The binder covers a patch of a DM13 domain-containing protein from a marine sediment metagenome, where a stretch of loop runs beside the largely hydrophobic face of several strands. It is an 83-residue minibinder that meets this surface mainly with its own three strands. All structures and binding effects described here are predictions from evaluating modelled interfaces, not measurements.

Target sequence: MAREDLTLNAITTDGVVHTPVAAAADGNMFRNSGRLFLLVTNAHGSEARTLTFPTPSQIGGLDIEDPAVVVAAGTTMLIGPFRPLLFNQVSGDDIGRVYIDYNDAADLIVAMYQM

Starting binder: DEEEEKLKKAFEEILKIAKAAYRKTNEDYDDFVEAFEEALKERGYKLIRVVADEDNEDGWFLIAVETKNGEVYLFAVRLDEED

Co-folded model of the target and the binder:
């Protein structure tokens, strides 16, 4: 199954209440401007979750290890921004998007915010 | 409606706390965040993150806080604006 797009939510001077969606089991993605932030909550009682952001980048013909963020059980993190030159996919149908992969999407709720 | 008014009241309180902390710490980012987090805890809020927009010449901050009830509010504010 393919990764699912996340809807972008604008943040204004009036503020917003965070309204997340369940993380997709096969991963998520989003069209990245460089001014976007991912809010993630791990609702599990004891297990951490790891988000990985696969990058297309190679240096000197070597793959660069994908960046990862660990979200502790019961915590909420705001992750970002995502530098387009490092994170944006550069070929295929997903050009300009950033990928999000989960080691376990269960109990993760997420939303993408635009500054 | 009730949700909109609740957000507005929380925003006004959080903004007041943020401006006071920003001024008290002479606009130093690290000192501001520390003071802001401490003041938020006294009011039952939990600071998730403060983000300064380095590419934004207007000095915008993104502030994310969690309420006593577990709700998360996100705001875009200018703390160095006089008004």
């Amino acid at each position: 199954m393919a990764r699912e797009d996340l809807t972008l939510n604008a943040i204004t001077t009036d503020g917003v209440v965070h309204t997340p969606v369940a993380a997709a089991a096969d991963g998520n993605m989003f069209r990245n401007s460089g001014r976007l932030f991912l809010l993630v909550t791990n609702a599990h009682g004891s297990e951490a979750r790891t988000l990985t952001f696969p990058t297309p980048s190679q240096i000197g013909g070597l793959d660069i290890e994908d960046p990862a963020v660990v979200v502790a059980a019961g915590t909420t993190m705001l992750i970002g921004p995502f530098r387009p030159l490092l994170f944006n996919q550069v070929s295929g149908d997903d050009i300009g998007r950033v990928y999000i992969d989960y080691n376990d999407a269960a109990d993760l709720i997420v939303a993408m915010y635009q500054m | 409606d009730e949700e909109e008014e609740k957000l507005k009241k929380a925003f006004e309180e959080i903004l007041k706390i943020a401006k006071a902390a920003y001024r008290k710490t002479n606009e130093d980012y690290d000192d501001f965040v520390e003071a802001f987090e401490e003041a938020l805890k006294e009011r039952g809020y939990k600071l998730i993150r403060v983000v300064a927009d380095e590419d934004n010449e207007d000095g915008w901050f993104l502030i994310a806080v969690e309420t006593k009830n577990g709700e998360v509010y996100l705001f875009a504010v200018r703390l160095d604006e006089e008004d």

In the starting model, the binder's third strand pairs with the target's loop through backbone hydrogen bonds at Thr12, Val16 and His18. Its first two strands reach the target's Phe37, Leu78 and neighbouring residues. Each variant is compared with its parent, the best design up to that point.

## Variant 1: N26G

With N26G, the parent is predicted to be matched as a binder of the target. Neither asparagine nor glycine at this binder loop position makes a lasting target contact, so removing the amide appears to cost the interface nothing. Asn26 stays.

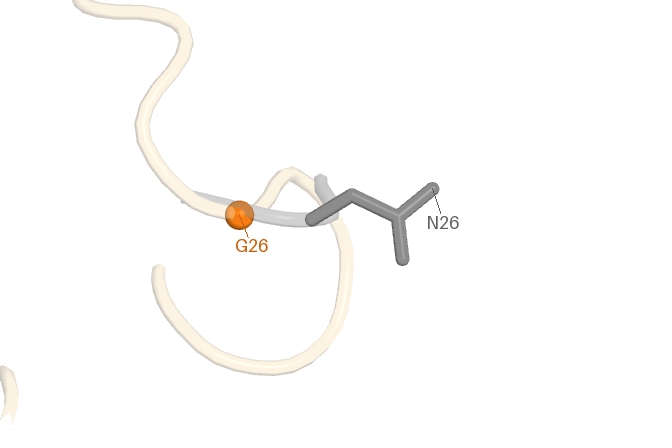
N26G, with no target residue near enough to draw; close-ups show the old side chain in gray, the new in orange and target residues in blue. Throughout, dashed lines are the polar contacts of just the one model drawn; the text goes by what most predictions agree on, which may be fewer bonds.

## Variant 2: R49K

Predicted affinity decreases following R49K. Arg49, on the binder's first strand, lies against the target's Leu78 and hydrogen-bonds to the backbone of Leu78 and Gly80. Lysine keeps the charge and the packing but loses those bonds, which a new contact between binder Leu74 and target Leu39 does not offset. Arginine's branched guanidinium group probably bridges backbone carbonyls better than a lone amine, and it is retained.

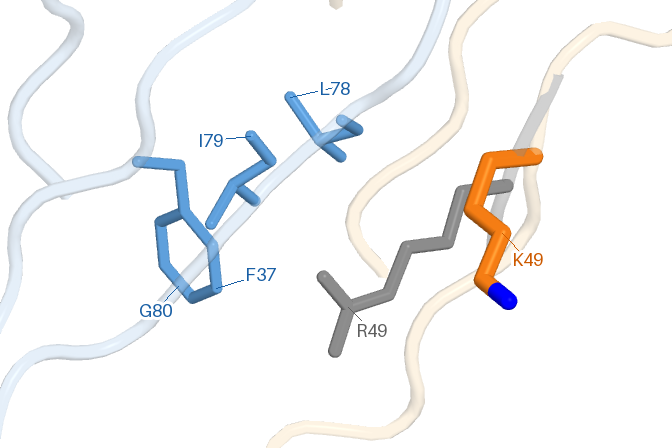
R49K beside the target's Phe37, Leu78, Ile79 and Gly80.

## Variant 3: A76P

Given A76P, the binder is expected to bind much as before. Ala76, on the third strand, shares a backbone hydrogen bond with the target's Thr12. Proline, which has no amide hydrogen, gives up that bond but rests against the target's Ile11, Thr12 and Thr13. The two effects may cancel, and the change is not adopted.

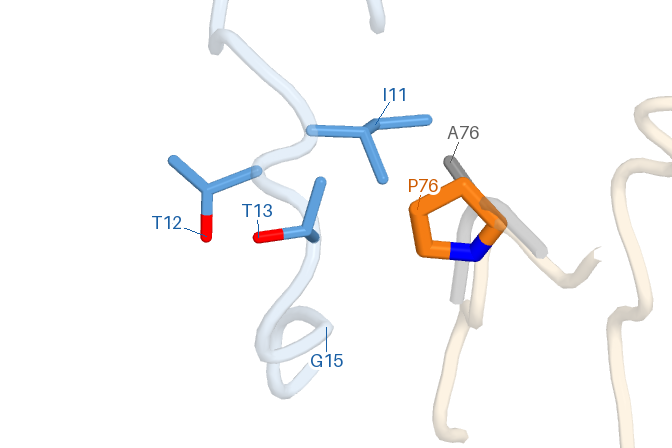
A76P with the target's Ile11, Thr12, Thr13 and Gly15.

## Variant 4: V51A

With V51A, the complex is predicted to hold as before. Alanine on the first strand still reaches the target's Phe37, as valine does, so a small side chain seems sufficient. Elsewhere, binder Leu7 gains contact with target Gly15 while binder Asp53 leaves target Met115. The parent is unchanged.

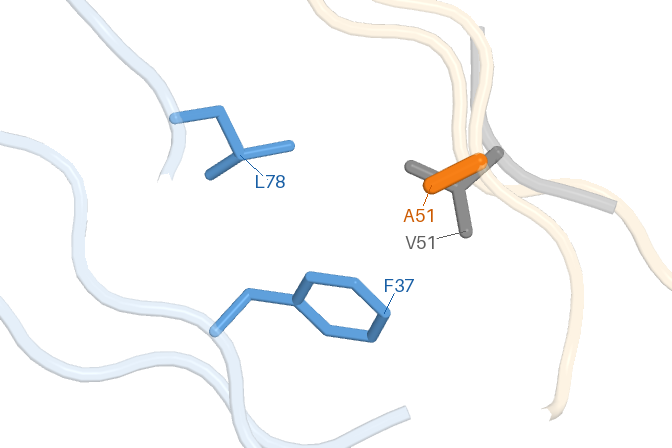
V51A near the target's Phe37 and Leu78.

## Variant 5: D53E

For D53E, we would expect binding on par with the parent's. In this binder loop, both acids form a salt bridge with the target's Arg35 and touch its Met115. The loop evidently accommodates the extra methylene without benefit, and Asp53 remains.

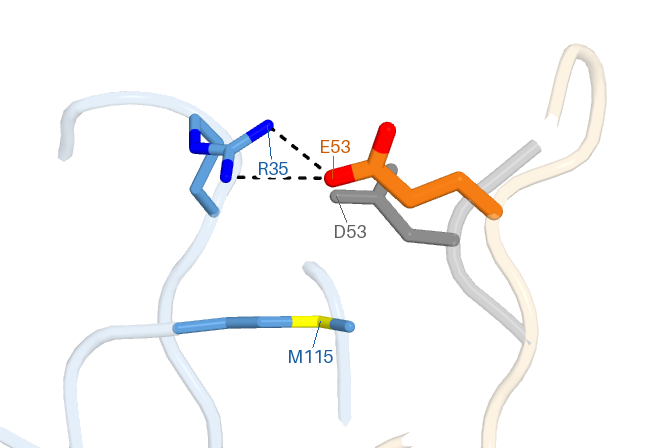
D53E with the target's Arg35 and Met115.

## Variant 6: W60Y

W60Y is predicted to leave the binder level with its parent. Tryptophan and tyrosine on the second strand both lean against the target's Thr13, suggesting that either aromatic ring covers this small residue adequately. Trp60 is kept.

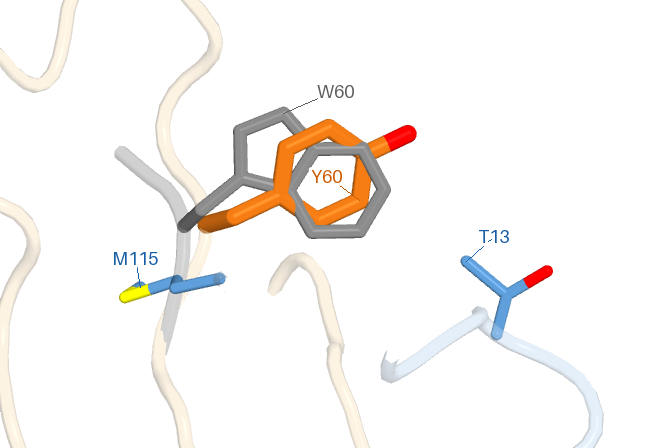
W60Y near the target's Thr13 and Met115.

## Variant 7: A76D

Computed affinity is maintained following A76D. Aspartate preserves alanine's backbone hydrogen bond with the target's Thr12, but its carboxylate finds no steady partner. The change is set aside.

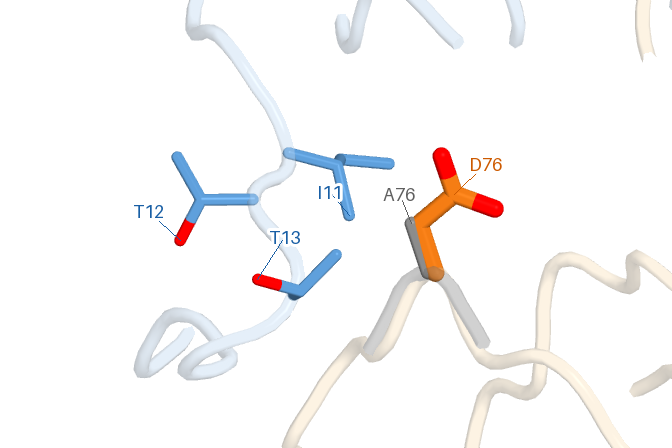
A76D beside the target's Ile11, Thr12 and Thr13.

## Variant 8: F75W

Given F75W, the binder is predicted to bind the target better. Both rings, on the third strand, lie over the target's Gly15. Glycine leaves the backbone exposed, and the broader indole may cover it more fully. Contacts also appear elsewhere: binder Leu7 meets Gly15, binder Ala76 settles against target Thr12, and binder Asp55 forms a salt bridge with target Arg35. F75W becomes the parent.

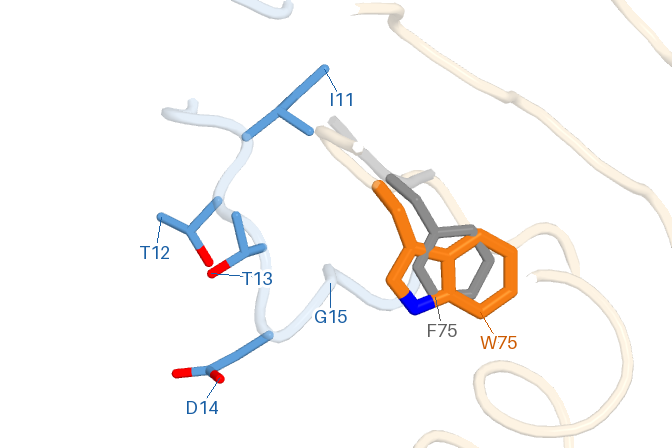
F75W against the target's loop from Ile11 to Gly15.

## Variant 9: D55E

With D55E, the modelled complex remains about as stable. The salt bridge between binder Asp55 and target Arg35 dwindles to a glancing contact with glutamate. This loop interaction therefore seems to contribute little, perhaps because binder Asp53 already engages the same arginine. Asp55 stays.

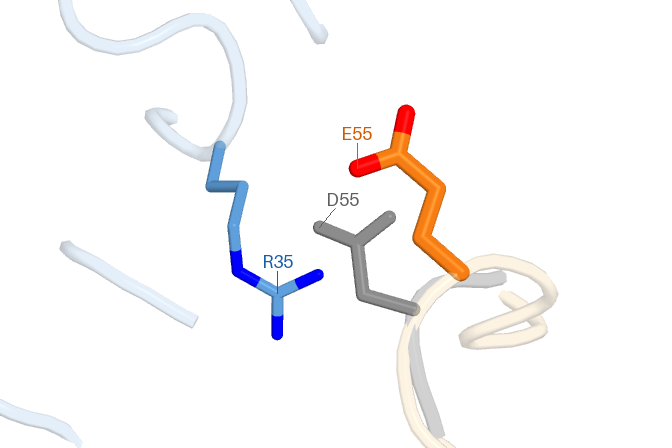
D55E near the target's Arg35.

## Variant 10: A76N

For A76N, we would expect stronger binding than the parent's. In this parent, Ala76 touches the target's Ile11 and Thr12. Asparagine gives up the packing against Thr12, keeps the backbone bond to it and the Ile11 contact, and adds a hydrogen bond to the backbone of Ile11.

Its amide can donate a hydrogen bond, which neither proline nor a charged aspartate side chain can. That plausibly explains the gain, although those two were tested before F75W. A76N is carried forward.

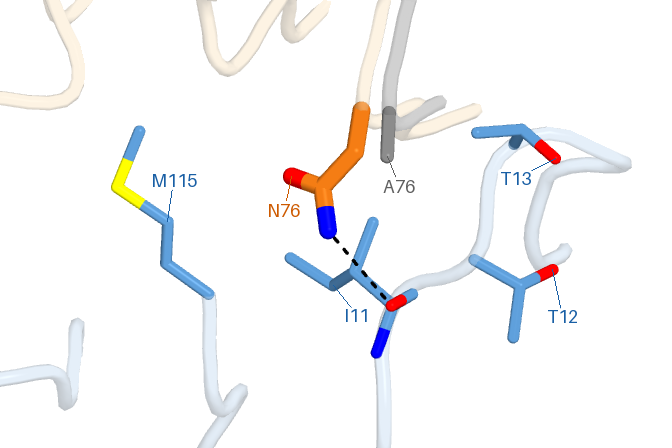
A76N with the target's Ile11, Thr12, Thr13 and Met115.

## Variant 11: A64M

With A64M, the parent is predicted to remain by far the better binder. Ala64, on the second strand, only grazes the target's Leu78, and the methionine variant yields no reliable bound arrangement. There may be too little room for a long side chain, though no contacts are available to confirm this. Alanine is retained.

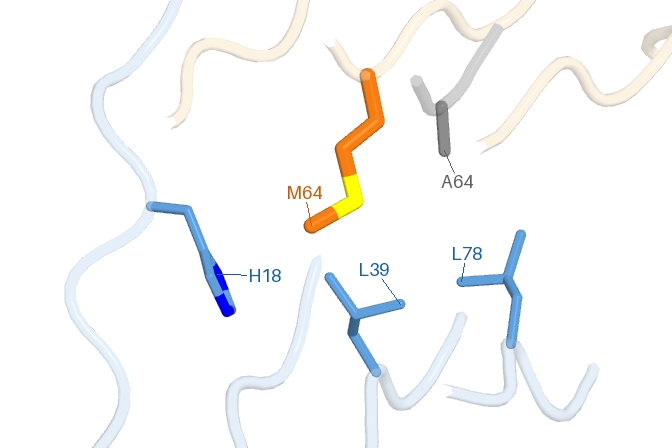
A64M with the target's His18, Leu39 and Leu78.

## Variant 12: L74Y

Predicted affinity falls steeply following L74Y. Leu74, on the third strand, nestles among the target's Ile11, Val16, His18 and Tyr113 and pairs with the backbone of Val16. With tyrosine, the binder cannot be placed with confidence. A rigid, hydroxyl-tipped ring probably fits this enclosed site poorly, and Leu74 stays.

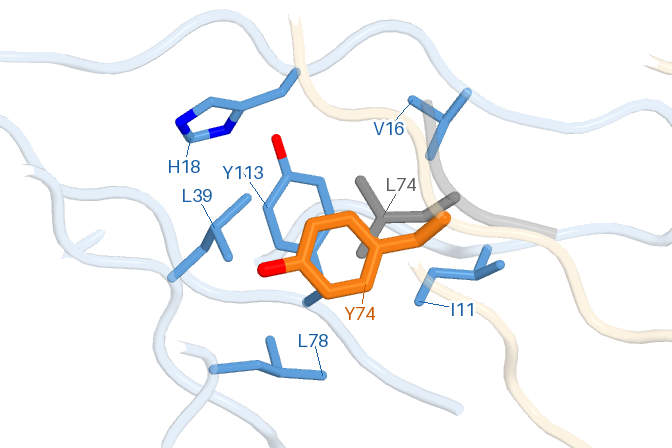
L74Y laid onto the parent's pose, among the target's Ile11, Val16, His18, Leu39, Leu78 and Tyr113.

## Variant 13: V51W

Given V51W, the binder is expected to bind the target less well. Tryptophan keeps valine's contacts with the target's Phe37 and Met115 and also reaches Pro81, while binder Leu62 touches target Leu78. However, binder Asp53 loses Met115 and binder Asp55 loses its salt bridge to Arg35. Since alanine is tolerated in the starting design, excess bulk displacing the adjacent loop is a plausible cause. The change is dropped.

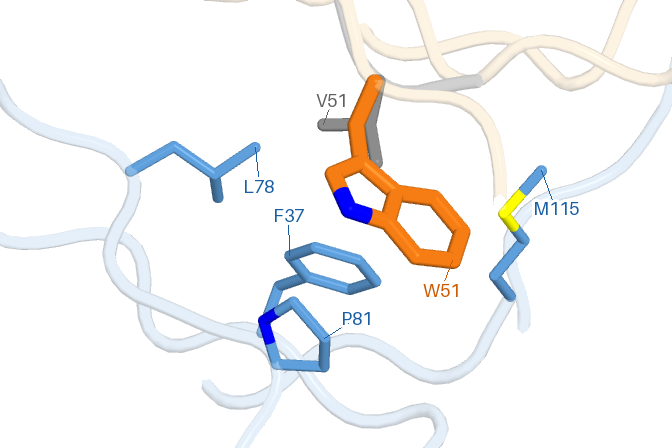
V51W with the target's Phe37, Leu78, Pro81 and Met115.

## Variant 14: L62W

Owing to L62W, the modelled complex weakens greatly. Leu62, on the second strand, fits against the target's Ile11, Phe37 and Met115, whereas tryptophan loses Phe37. Binder Arg49 also loses its bond to target Gly80, and binder Val51 and Asp53 part from Met115. The indole appears to wedge the surfaces apart, and leucine is kept.

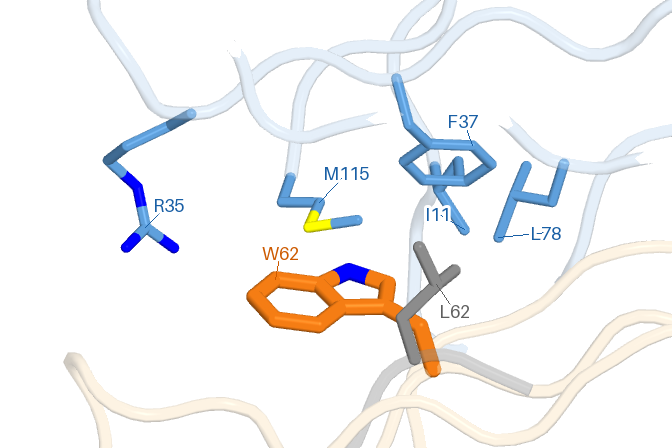
L62W among the target's Ile11, Arg35, Phe37, Leu78 and Met115.

## Variant 15: V72I

For V72I, we would expect binding to be stronger than the parent's. Isoleucine on the third strand keeps valine's backbone pairing and packing with the target's His18. It loses contact with target Leu39, and binder Leu74 no longer touches His18. Both residues are β-branched and suit a strand, but the contacts do not explain the gain. V72I joins the parent.

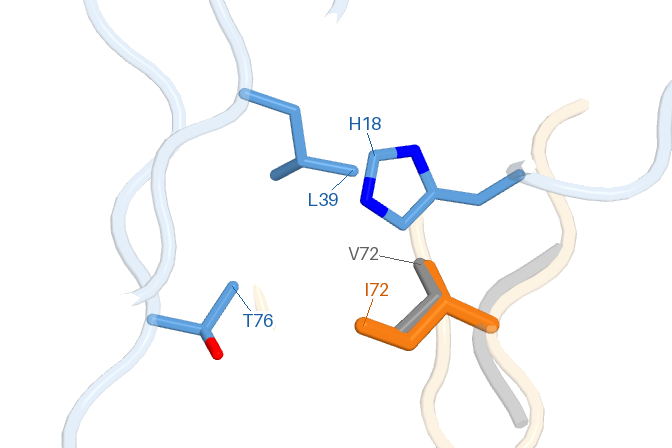
V72I near the target's His18, Leu39 and Thr76.

## Variant 16: F32S

With F32S, the parent is predicted to remain the better binder. Neither residue, on the binder's second helix, makes steady contact with the target, and the only interface difference is that binder Leu74 regains target His18. The cost may be indirect, since replacing a large hydrophobic ring with serine could loosen the binder's fold. Phe32 stays.

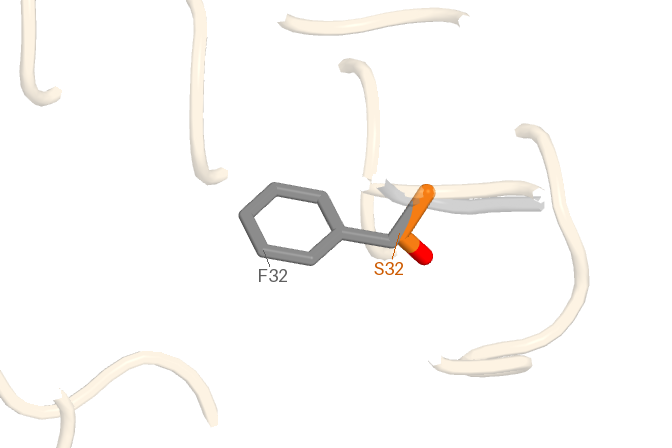
F32S, with no target residue close enough to be shown.

## Variant 17: A64M

Predicted affinity decreases sharply following A64M, now in the parent carrying V72I. Methionine presses against the target's Leu78, which alanine only brushes, and binder Leu74 and Asn76 gain contact with target His18 and Thr12, respectively. Yet binder Arg49 loses its bonds to the backbone of Leu78 and Gly80, and binder Val51 leaves target Met115. This supports crowding as the cause in both backgrounds, and Ala64 remains.

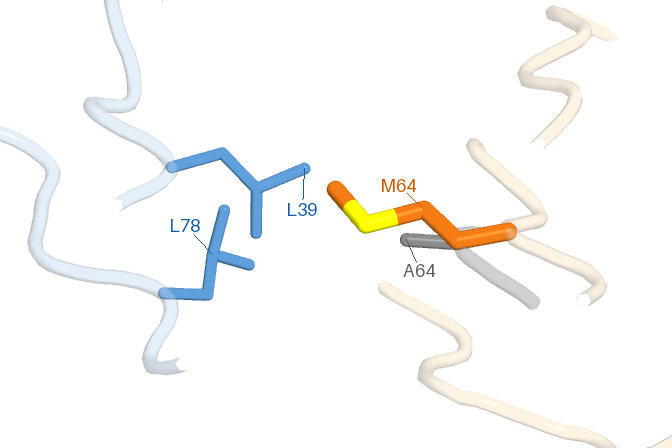
A64M beside the target's Leu39 and Leu78.

## Variant 18: D58E

Given D58E, the binder is expected to bind no differently. Neither acid in this binder loop engages the target consistently, so the added length has no apparent use. Asp58 is kept.

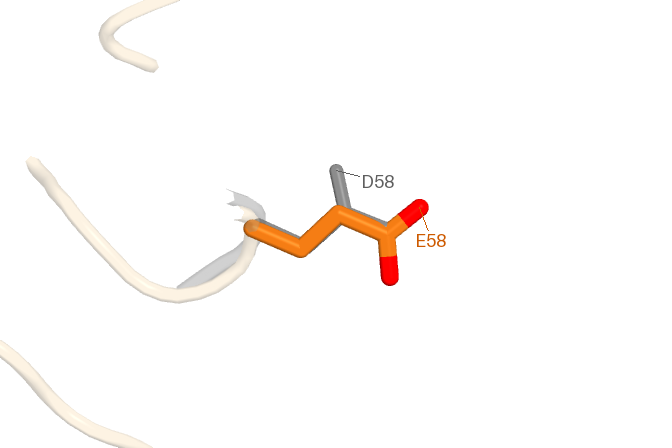
D58E, with no target residue within drawing range.

## Variant 19: L74I

Owing to L74I, the complex is predicted to weaken. Isoleucine retains leucine's contacts with the target's Ile11, Val16 and Tyr113 and the backbone pairing with Val16, while binder Ile72 gains target Leu39. The contacts alone do not account for the loss. Together with the tyrosine result, it suggests a site sensitive to shape, where even moving a branch is costly. Leu74 is retained.

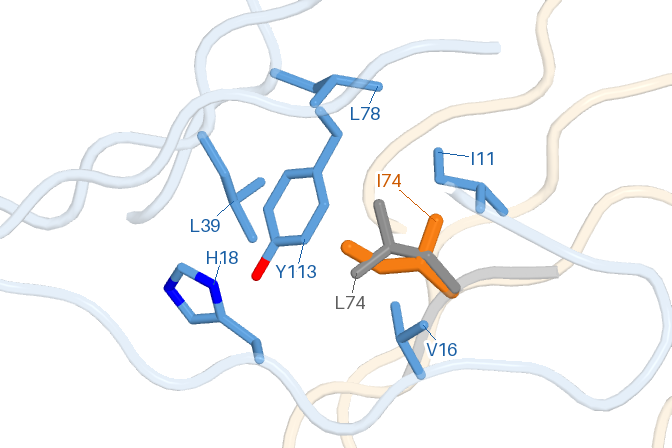
L74I among the target's Ile11, Val16, His18, Leu39, Leu78 and Tyr113.

## The resulting design and its interface

The best design carries V72I/F75W/A76N, all on the third strand. It is predicted to bind far better than the starting design, and its interface is modelled with confidence.

Final binder: DEEEEKLKKAFEEILKIAKAAYRKTNEDYDDFVEAFEEALKERGYKLIRVVADEDNEDGWFLIAVETKNGEIYLWNVRLDEED

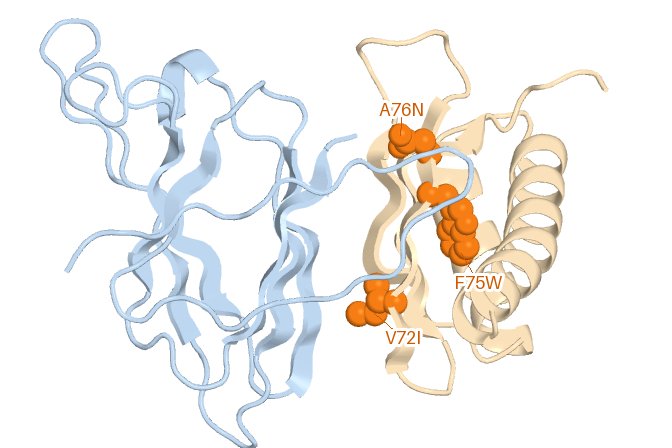
The final complex, with the target in pale blue, the binder in pale orange and the side chains that differ from the start as orange spheres.

The predictions favor a binder strand that pairs with the backbone of the target's Thr12, Val16 and His18. Along it, they prefer isoleucine at binder position 72 against His18, leucine at 74 among Ile11, Val16 and Tyr113, tryptophan at 75 over Gly15, and asparagine at 76 bonding to the backbone of Ile11.

On the neighbouring strands, they favor arginine at binder position 49 to reach the backbone of the target's Leu78 and Gly80, and leucine at 62 against Ile11, Phe37 and Met115. Position 64 does best with alanine, and 51 with valine or alanine. The margins are more permissive: either acid at 53 pairs with the target's Arg35, and tryptophan or tyrosine at 60 covers its Thr13.

The main thing to avoid is added bulk at binder positions 51, 62, 64 and 74, where every enlargement tested lowers predicted binding. The predictions also argue against lysine at 49, isoleucine at 74 and serine in place of the binder's Phe32, even though that residue lies away from the interface.